The target was the flagellar basal-body rod protein FlgC from Alkalibacterium.

Target sequence: MSIFNSMQINASGLTLERFKLDTVSTNIANVNTTRTADGEGPYIKQTVEFEEALKRMSGGLNGERAARSAGVRITGLEADPGNVRIVFEPNHPDADEDGYVVYPNVDMADEMVDMMTAIRTYDANVTAINSSKDMLKRALEIGRQG

Starting binder sequence: SPFSPDDLETLKKTRSRIQTLIELLEEIAEETDSPEDKEALKQEITQLKKLVQFISKILEENQ

Predicted complex (target, then binder):
């Protein structure tokens, strides 16, 4: 469990942004990967799936009031096997019989925009946390008790 | 380079701030008695160090 999840203030935001950055990092590292380690085909672009989290702690029966303060949670990674680029490169080792290679459909410009957006959000939150060691320690204690 | 100079400056600043966060988490890990809390902090520190390495590679490749 990430220590940021225990804070409950913005833990879903920091965890989400770090997870987005890890996903972008993987997509960029594999932008030209036409054959994965499993040998099944190209790397397939991954996208973070998330939804607004609902919390049902206030009175149990009327959890809607408390739920609207729960933030966002990660529901998984999505990959669409059909999300590929097909390029004519007959001399490529992974070219098919017709001379076509299947590449990941990773758009570097889109990935870099997503990365910079996540970096800016992460930076703002890290700046706030860095200004208070005691604040971070108290947040860890709250998460342990909750 | 697909990164503007402003993007590269943002990456440098963010890397520096993440490095400061790593230092804070290392201090907290030294002060924490709970083995579970120490391990959770070490895992988070490891992930942050990987992020620093990723940013550093991008900066090196775009100089």

All structures and effects described here came from computation, and none was measured in an experiment.

## Variant 1: F3Y

The predicted grip of the F3Y variant on the target loosened. In the binder's N-terminal loop, F3 had rested against target M112, M115 and M116. Tyrosine adds only a hydroxyl, but the complex could no longer be modelled reliably, so the cause stayed unclear. The starting binder remained the working design.

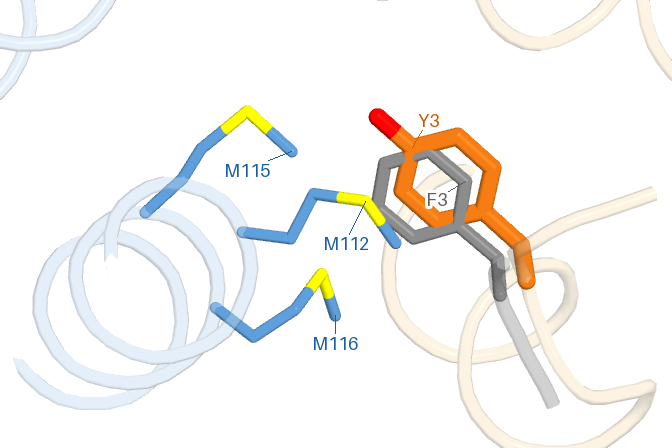
F3Y beside target M112, M115 and M116, with the old side chain gray, the new one orange and target residues blue. Dashes in these pictures mark polar contacts in a single prediction; the discussion ignores those that don't recur across predictions.

## Variant 2: F54N

Predicted binding after F54N was on par with the working design. On the binder's second helix, F54 had touched target S25 and M115; asparagine hydrogen-bonded to target S25 and T26 instead. The binder shifted, gaining contacts with target R18 and I28 but losing its D6 salt bridge to target R120. Gains and losses apparently cancelled, and the swap was not kept.

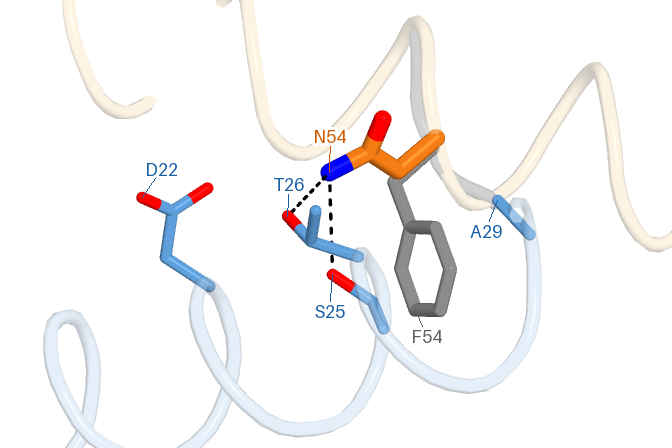
F54N near target S25 and T26, with the old binder laid onto the new pose.

## Variant 3: I28L

With I28L, binding rose in the model. On the binder's first helix, I28 had lain against target K133, L136 and K137. Leucine reached target L140 instead, and binder L48 came against target Y122. Leucine branches farther from the backbone and favors helices, which may have improved the fit. This became the working design.

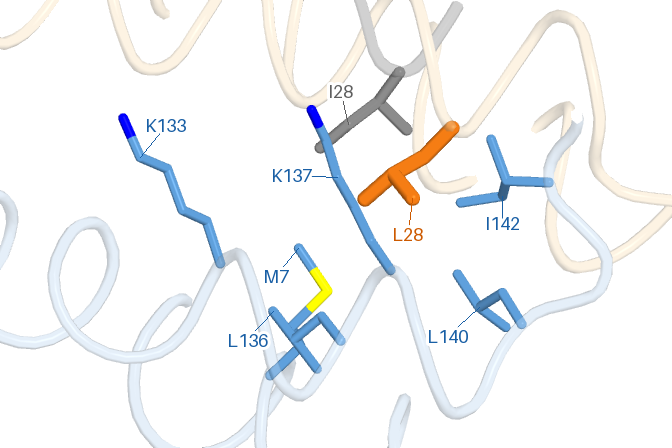
I28L among target K133, L136, K137 and L140.

## Variant 4: L11I, L24V, E31D, D37S

For L11I, L24V, E31D and D37S together, the prediction was a large loss of affinity. Binder L11 had contacted target M116 and I119, L24 had met target K133, E31 had grazed target R144, and D37 had touched target F4. No dependable placement emerged afterwards, so no single swap could be blamed. All were dropped.

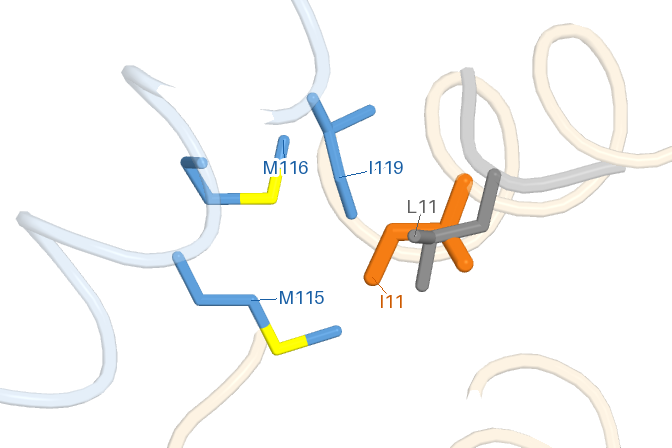
L11I beside target M115, M116 and I119.

## Variant 5: L48N

The modelled grip of the L48N variant tightened greatly. Leucine on the second helix had simply leaned on target Y122, whereas asparagine hydrogen-bonded to it. A tyrosine offers a hydroxyl as well as a ring, and giving it a polar partner plausibly explained the gain, even though binder R17 lost its hydrogen bond to target T127. The working design took on N48.

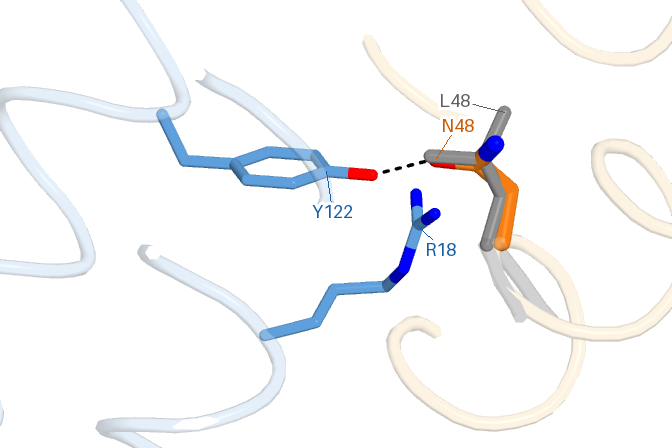
L48N with target R18 and Y122.

## Variant 6: R17I, L21F, Q47R, F54M

Binding after R17I, L21F, Q47R and F54M was predicted to be far worse, and the set was discarded. Binder R17 had paired with target D123, L21 had sat against target V126 and I129, Q47 against target R18, and F54 against target S25 and M115. The variant could not be placed with confidence. Crowding by the new phenylalanine or repulsion between binder R47 and target R18 were possible causes, neither isolated here.

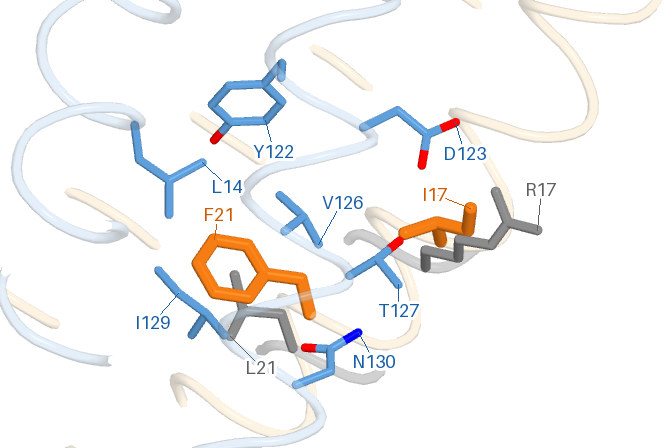
L21F and R17I facing target D123, V126, I129 and N130.

## Variant 7: D6E

With D6E, computed binding held steady. Near the start of the first helix, D6 had formed a salt bridge with target R120, while the longer glutamate found no lasting partner. That bridge seemed to matter little, perhaps because binder D7 also paired with the same arginine. The working design kept D6.

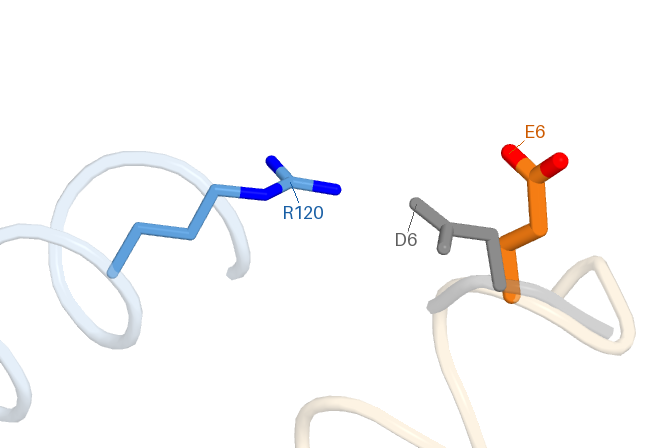
D6E near target R120.

## Variant 8: L21I

For L21I, the predicted outcome was a large loss of affinity. Midway along the first helix, L21 had nestled against target V126 and I129; with isoleucine, the complex had no trustworthy arrangement. The two side chains are equally large and similarly hydrophobic, so shape was the likely issue, since isoleucine branches right beside the backbone. Leucine stayed.

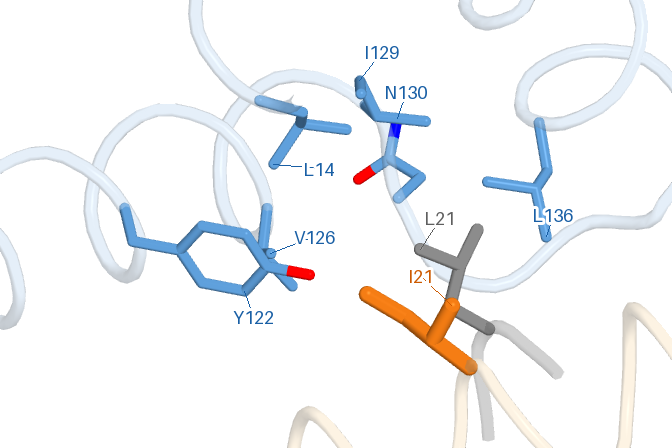
L21I next to target Y122, V126 and I129.

## Variant 9: D6E, L24W, L41R, F54A

The predicted grip of the variant carrying D6E, L24W, L41R and F54A loosened sharply. Binder W24 extended leucine's contact with target K133 to M7 and I129. However, R41 gave up leucine's contact with target M7, A54 left target M115 and only brushed S25, and E6 again missed target R120. The binder also shifted. As D6E alone had been neutral, the other swaps or their combination were the likelier cause. None was kept.

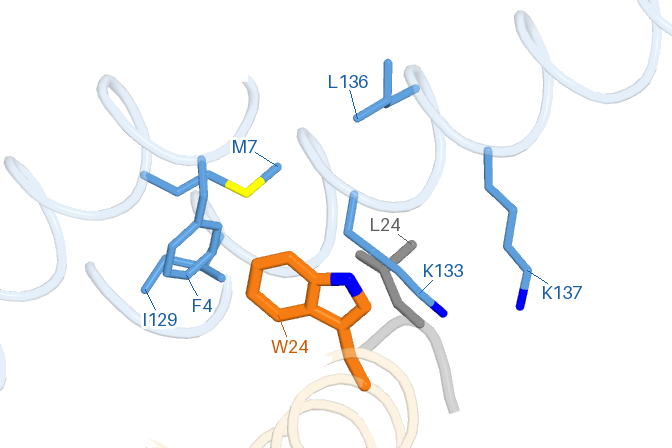
L24W among target M7, I129 and K133.

## Variant 10: T46V

Modelled binding after T46V matched that of the working design. Neither threonine nor valine at this second-helix position made a persistent contact with the target, so replacing a hydroxyl with a methyl presumably had little to act on. The swap was left out.

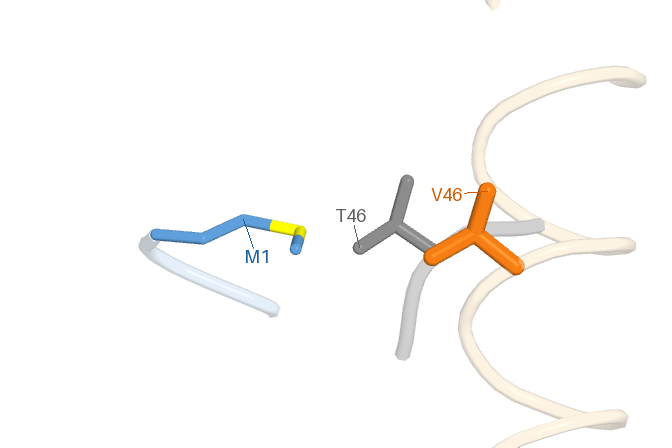
T46V with target M1.

## Variant 11: T14V

With T14V, binding was about unchanged in the model. On the first helix, T14 had touched target I119 and D123 and hydrogen-bonded to the aspartate. Similarly shaped valine kept the packing without that bond, while binder D6 and I55 lost touch with target R120 and I119, respectively. Filling the space seemed more important than the hydroxyl. T14 was retained.

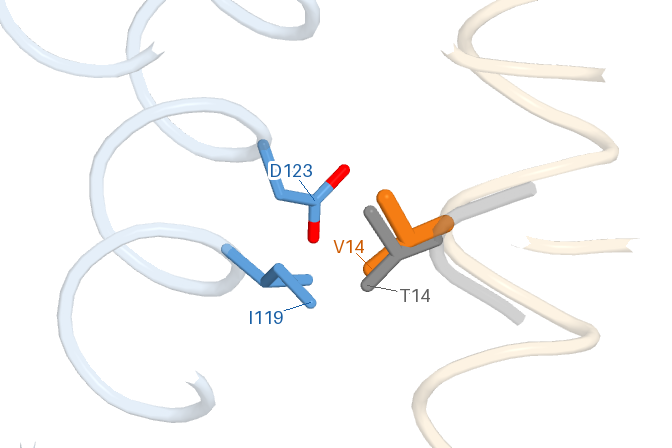
T14V against target I119 and D123.

## Variant 12: R17A

For R17A, the prediction was essentially no change in affinity. Alanine lost this first-helix arginine's packing and salt bridge with target D123, although the backbone hydrogen bond involving target N130 survived and binder L24 gained contact with target L136. Salt bridges often contribute little once the cost of shedding water is paid, and this may have been such a case. The working design stood.

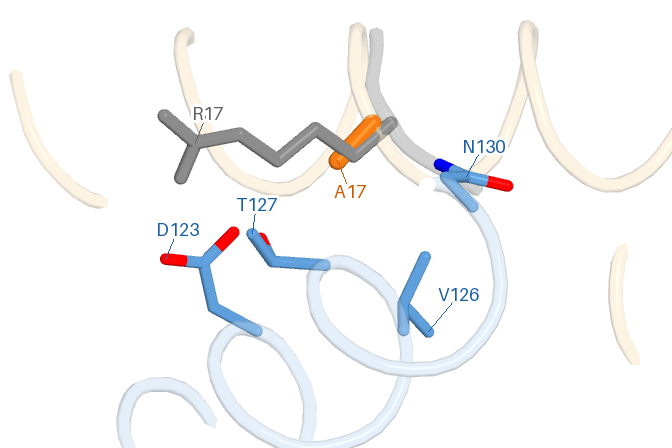
R17A near target D123 and N130.

## Variant 13: E44K

The computed grip of the E44K variant loosened drastically. From the second helix, E44 had formed a salt bridge with target R18. Lysine reversed the charge, probably turning attraction into repulsion, and the binder no longer settled convincingly on the target. Glutamate stayed.

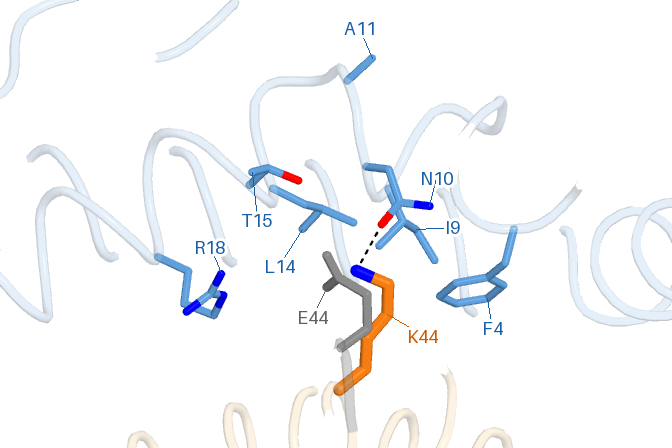
E44K near target A11, L14, T15 and R18.

## Variant 14: D7E

Predicted binding after D7E was level with the working design. Glutamate preserved this first-helix position's contact with target M116 but lost its salt bridge to target R120. As with binder D6, an individual link to that arginine appeared expendable. The swap was not adopted.

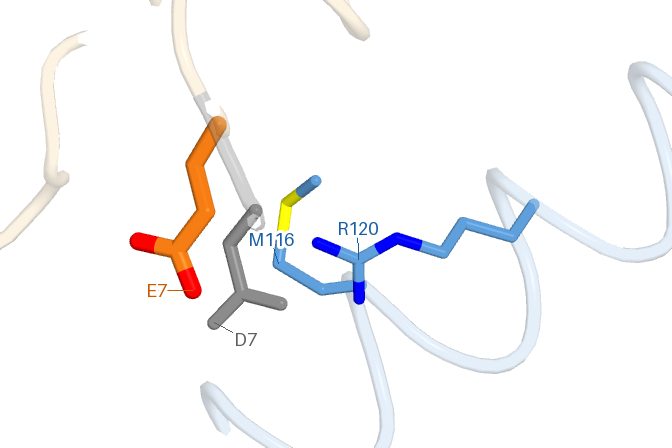
D7E beside target M116 and R120.

## Variant 15: E44L

With E44L, binding dropped in the model. Leucine gave up the salt bridge to target R18 and made no stable contact in return. Removing the charge cost less than reversing it had, suggesting that the attraction itself was useful and that lysine had added a further penalty. E44 again remained.

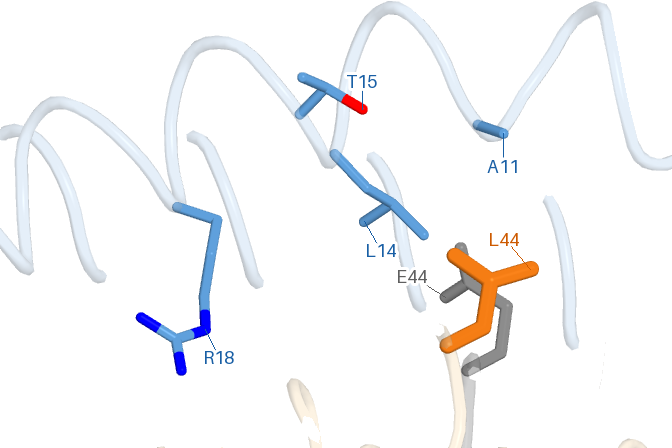
E44L near target A11, L14, T15 and R18.

## Variant 16: F3V, D7H, F54L, I55T

For F3V, D7H, F54L and I55T together, a large loss of affinity was predicted. The binder shifted: V3 met target M108 and M112 but left M115 and M116, and H7 traded target M116 and R120 for A109. Binder L54 moved from target M115 to I28 while keeping S25, and T55 from target I119 to M115. Smaller or more polar side chains may have weakened the hold on this hydrophobic patch, though no swap was isolated. The set was rejected.

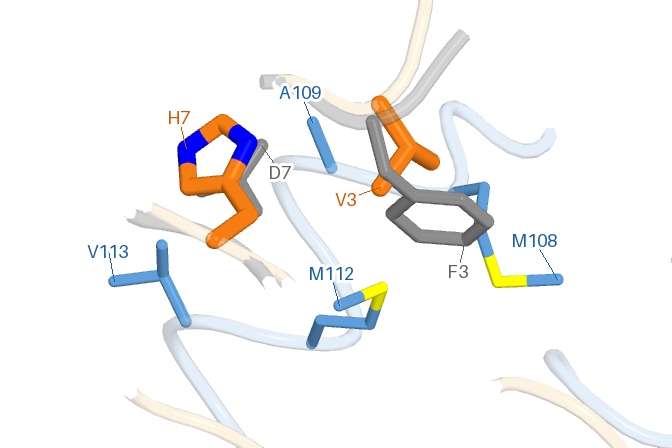
F3V and D7H near target M108, A109 and M112, with the old binder laid onto the new pose.

## Variant 17: F3Y, A40F, L51V, F54L

The predicted grip of the variant with F3Y, A40F, L51V and F54L tightened. On the second helix, A40 had made no lasting contact, whereas phenylalanine reached target M7, Q8 and A11. Binder V51 exchanged target L21 for R18 while keeping Y122, and L54 moved from target S25 and M115 onto L21. Binder Y3 held target M112 and M116 but not M115, and binder E31 gained a salt bridge to target K137 and contact with L140.

The new surface covered by F40 was an appealing explanation, but credit belonged to the set. F3Y had been unfavorable alone in the starting binder, so its effect was either outweighed or dependent on context. All four swaps entered the working design.

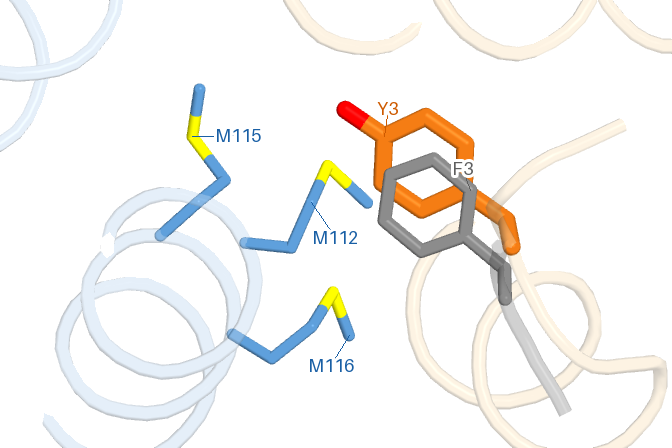
F3Y with target M112, M115 and M116.

## Variant 18: Q47W

Binding after Q47W was predicted to be worse than that of the working design. Tryptophan on the second helix kept glutamine's contact with target R18 and added target L21. Yet binder F40 lost target A11, binder V51 lost target R18, and binder E31 came near the like-charged target E141. The bulky ring may have disturbed more than it contributed, and it was not kept.

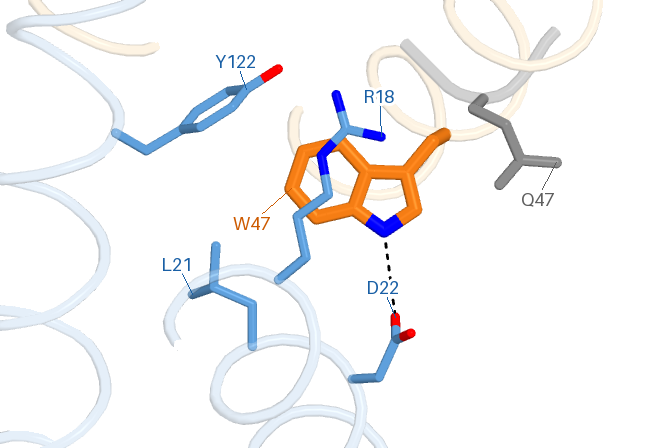
Q47W beside target R18, L21, D22 and Y122.

## Variant 19: T14V

With T14V in the updated working design, computed binding again held steady. Valine touched target I119 and D123 just as threonine had, while binder R17 and I55 lost packing against target D123 and I119, respectively. Either small branched side chain seemed to serve, and threonine stayed.

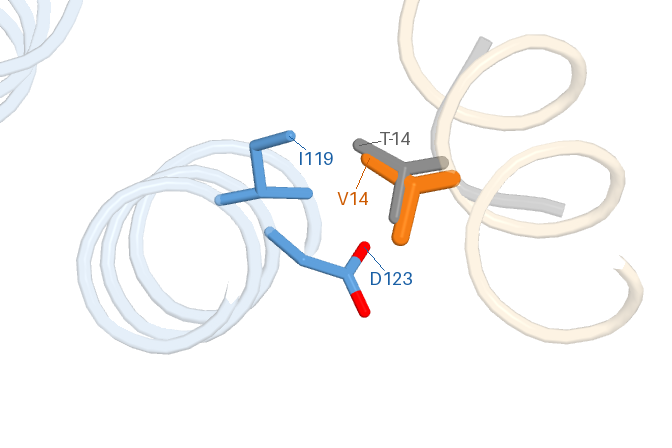
T14V with target I119 and D123.

## What the predictions favored

The best design was variant 17, which carried F3Y, I28L, A40F, L48N, L51V and F54L. It was predicted to bind far better than the starting binder, with a confidently modelled interface.

Final binder sequence: SPYSPDDLETLKKTRSRIQTLIELLEELAEETDSPEDKEFLKQEITQNKKVVQLISKILEENQ

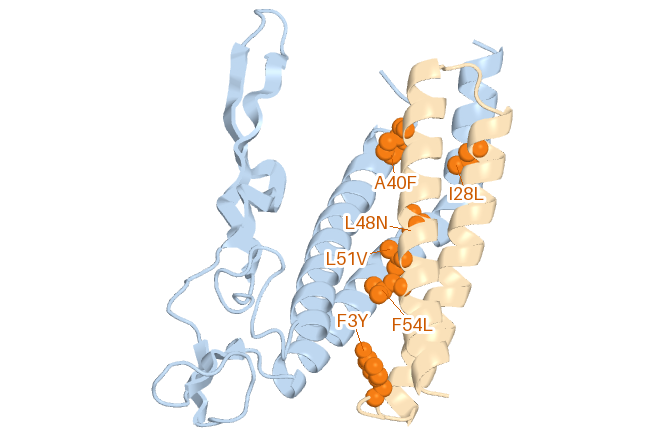
The final complex, with the target pale blue, the binder pale orange and side chains that differ from the start as orange spheres.

The predictions favored well-fitted hydrophobic side chains along the binder's first helix, especially leucine at 21 against target V126 and I129, and leucine at 28, which ended up against target F4 and L136. An aromatic residue at binder position 3, together with L11, covered the patch around target M112, M116 and I119, though neither was shown to be optimal. On the second helix, F40, V51 and L54 were supported only as part of a combined change.

Among polar contacts, the predictions favored binder N48 hydrogen-bonding to target Y122 and binder E44 pairing with target R18. Binder positions 6, 7, 14, 17, 46 and 54 tolerated the single swaps tried, so several salt bridges and hydrogen bonds looked individually optional. The changes to avoid were isoleucine at binder position 21, loss or especially reversal of the negative charge at 44, and tryptophan at 47.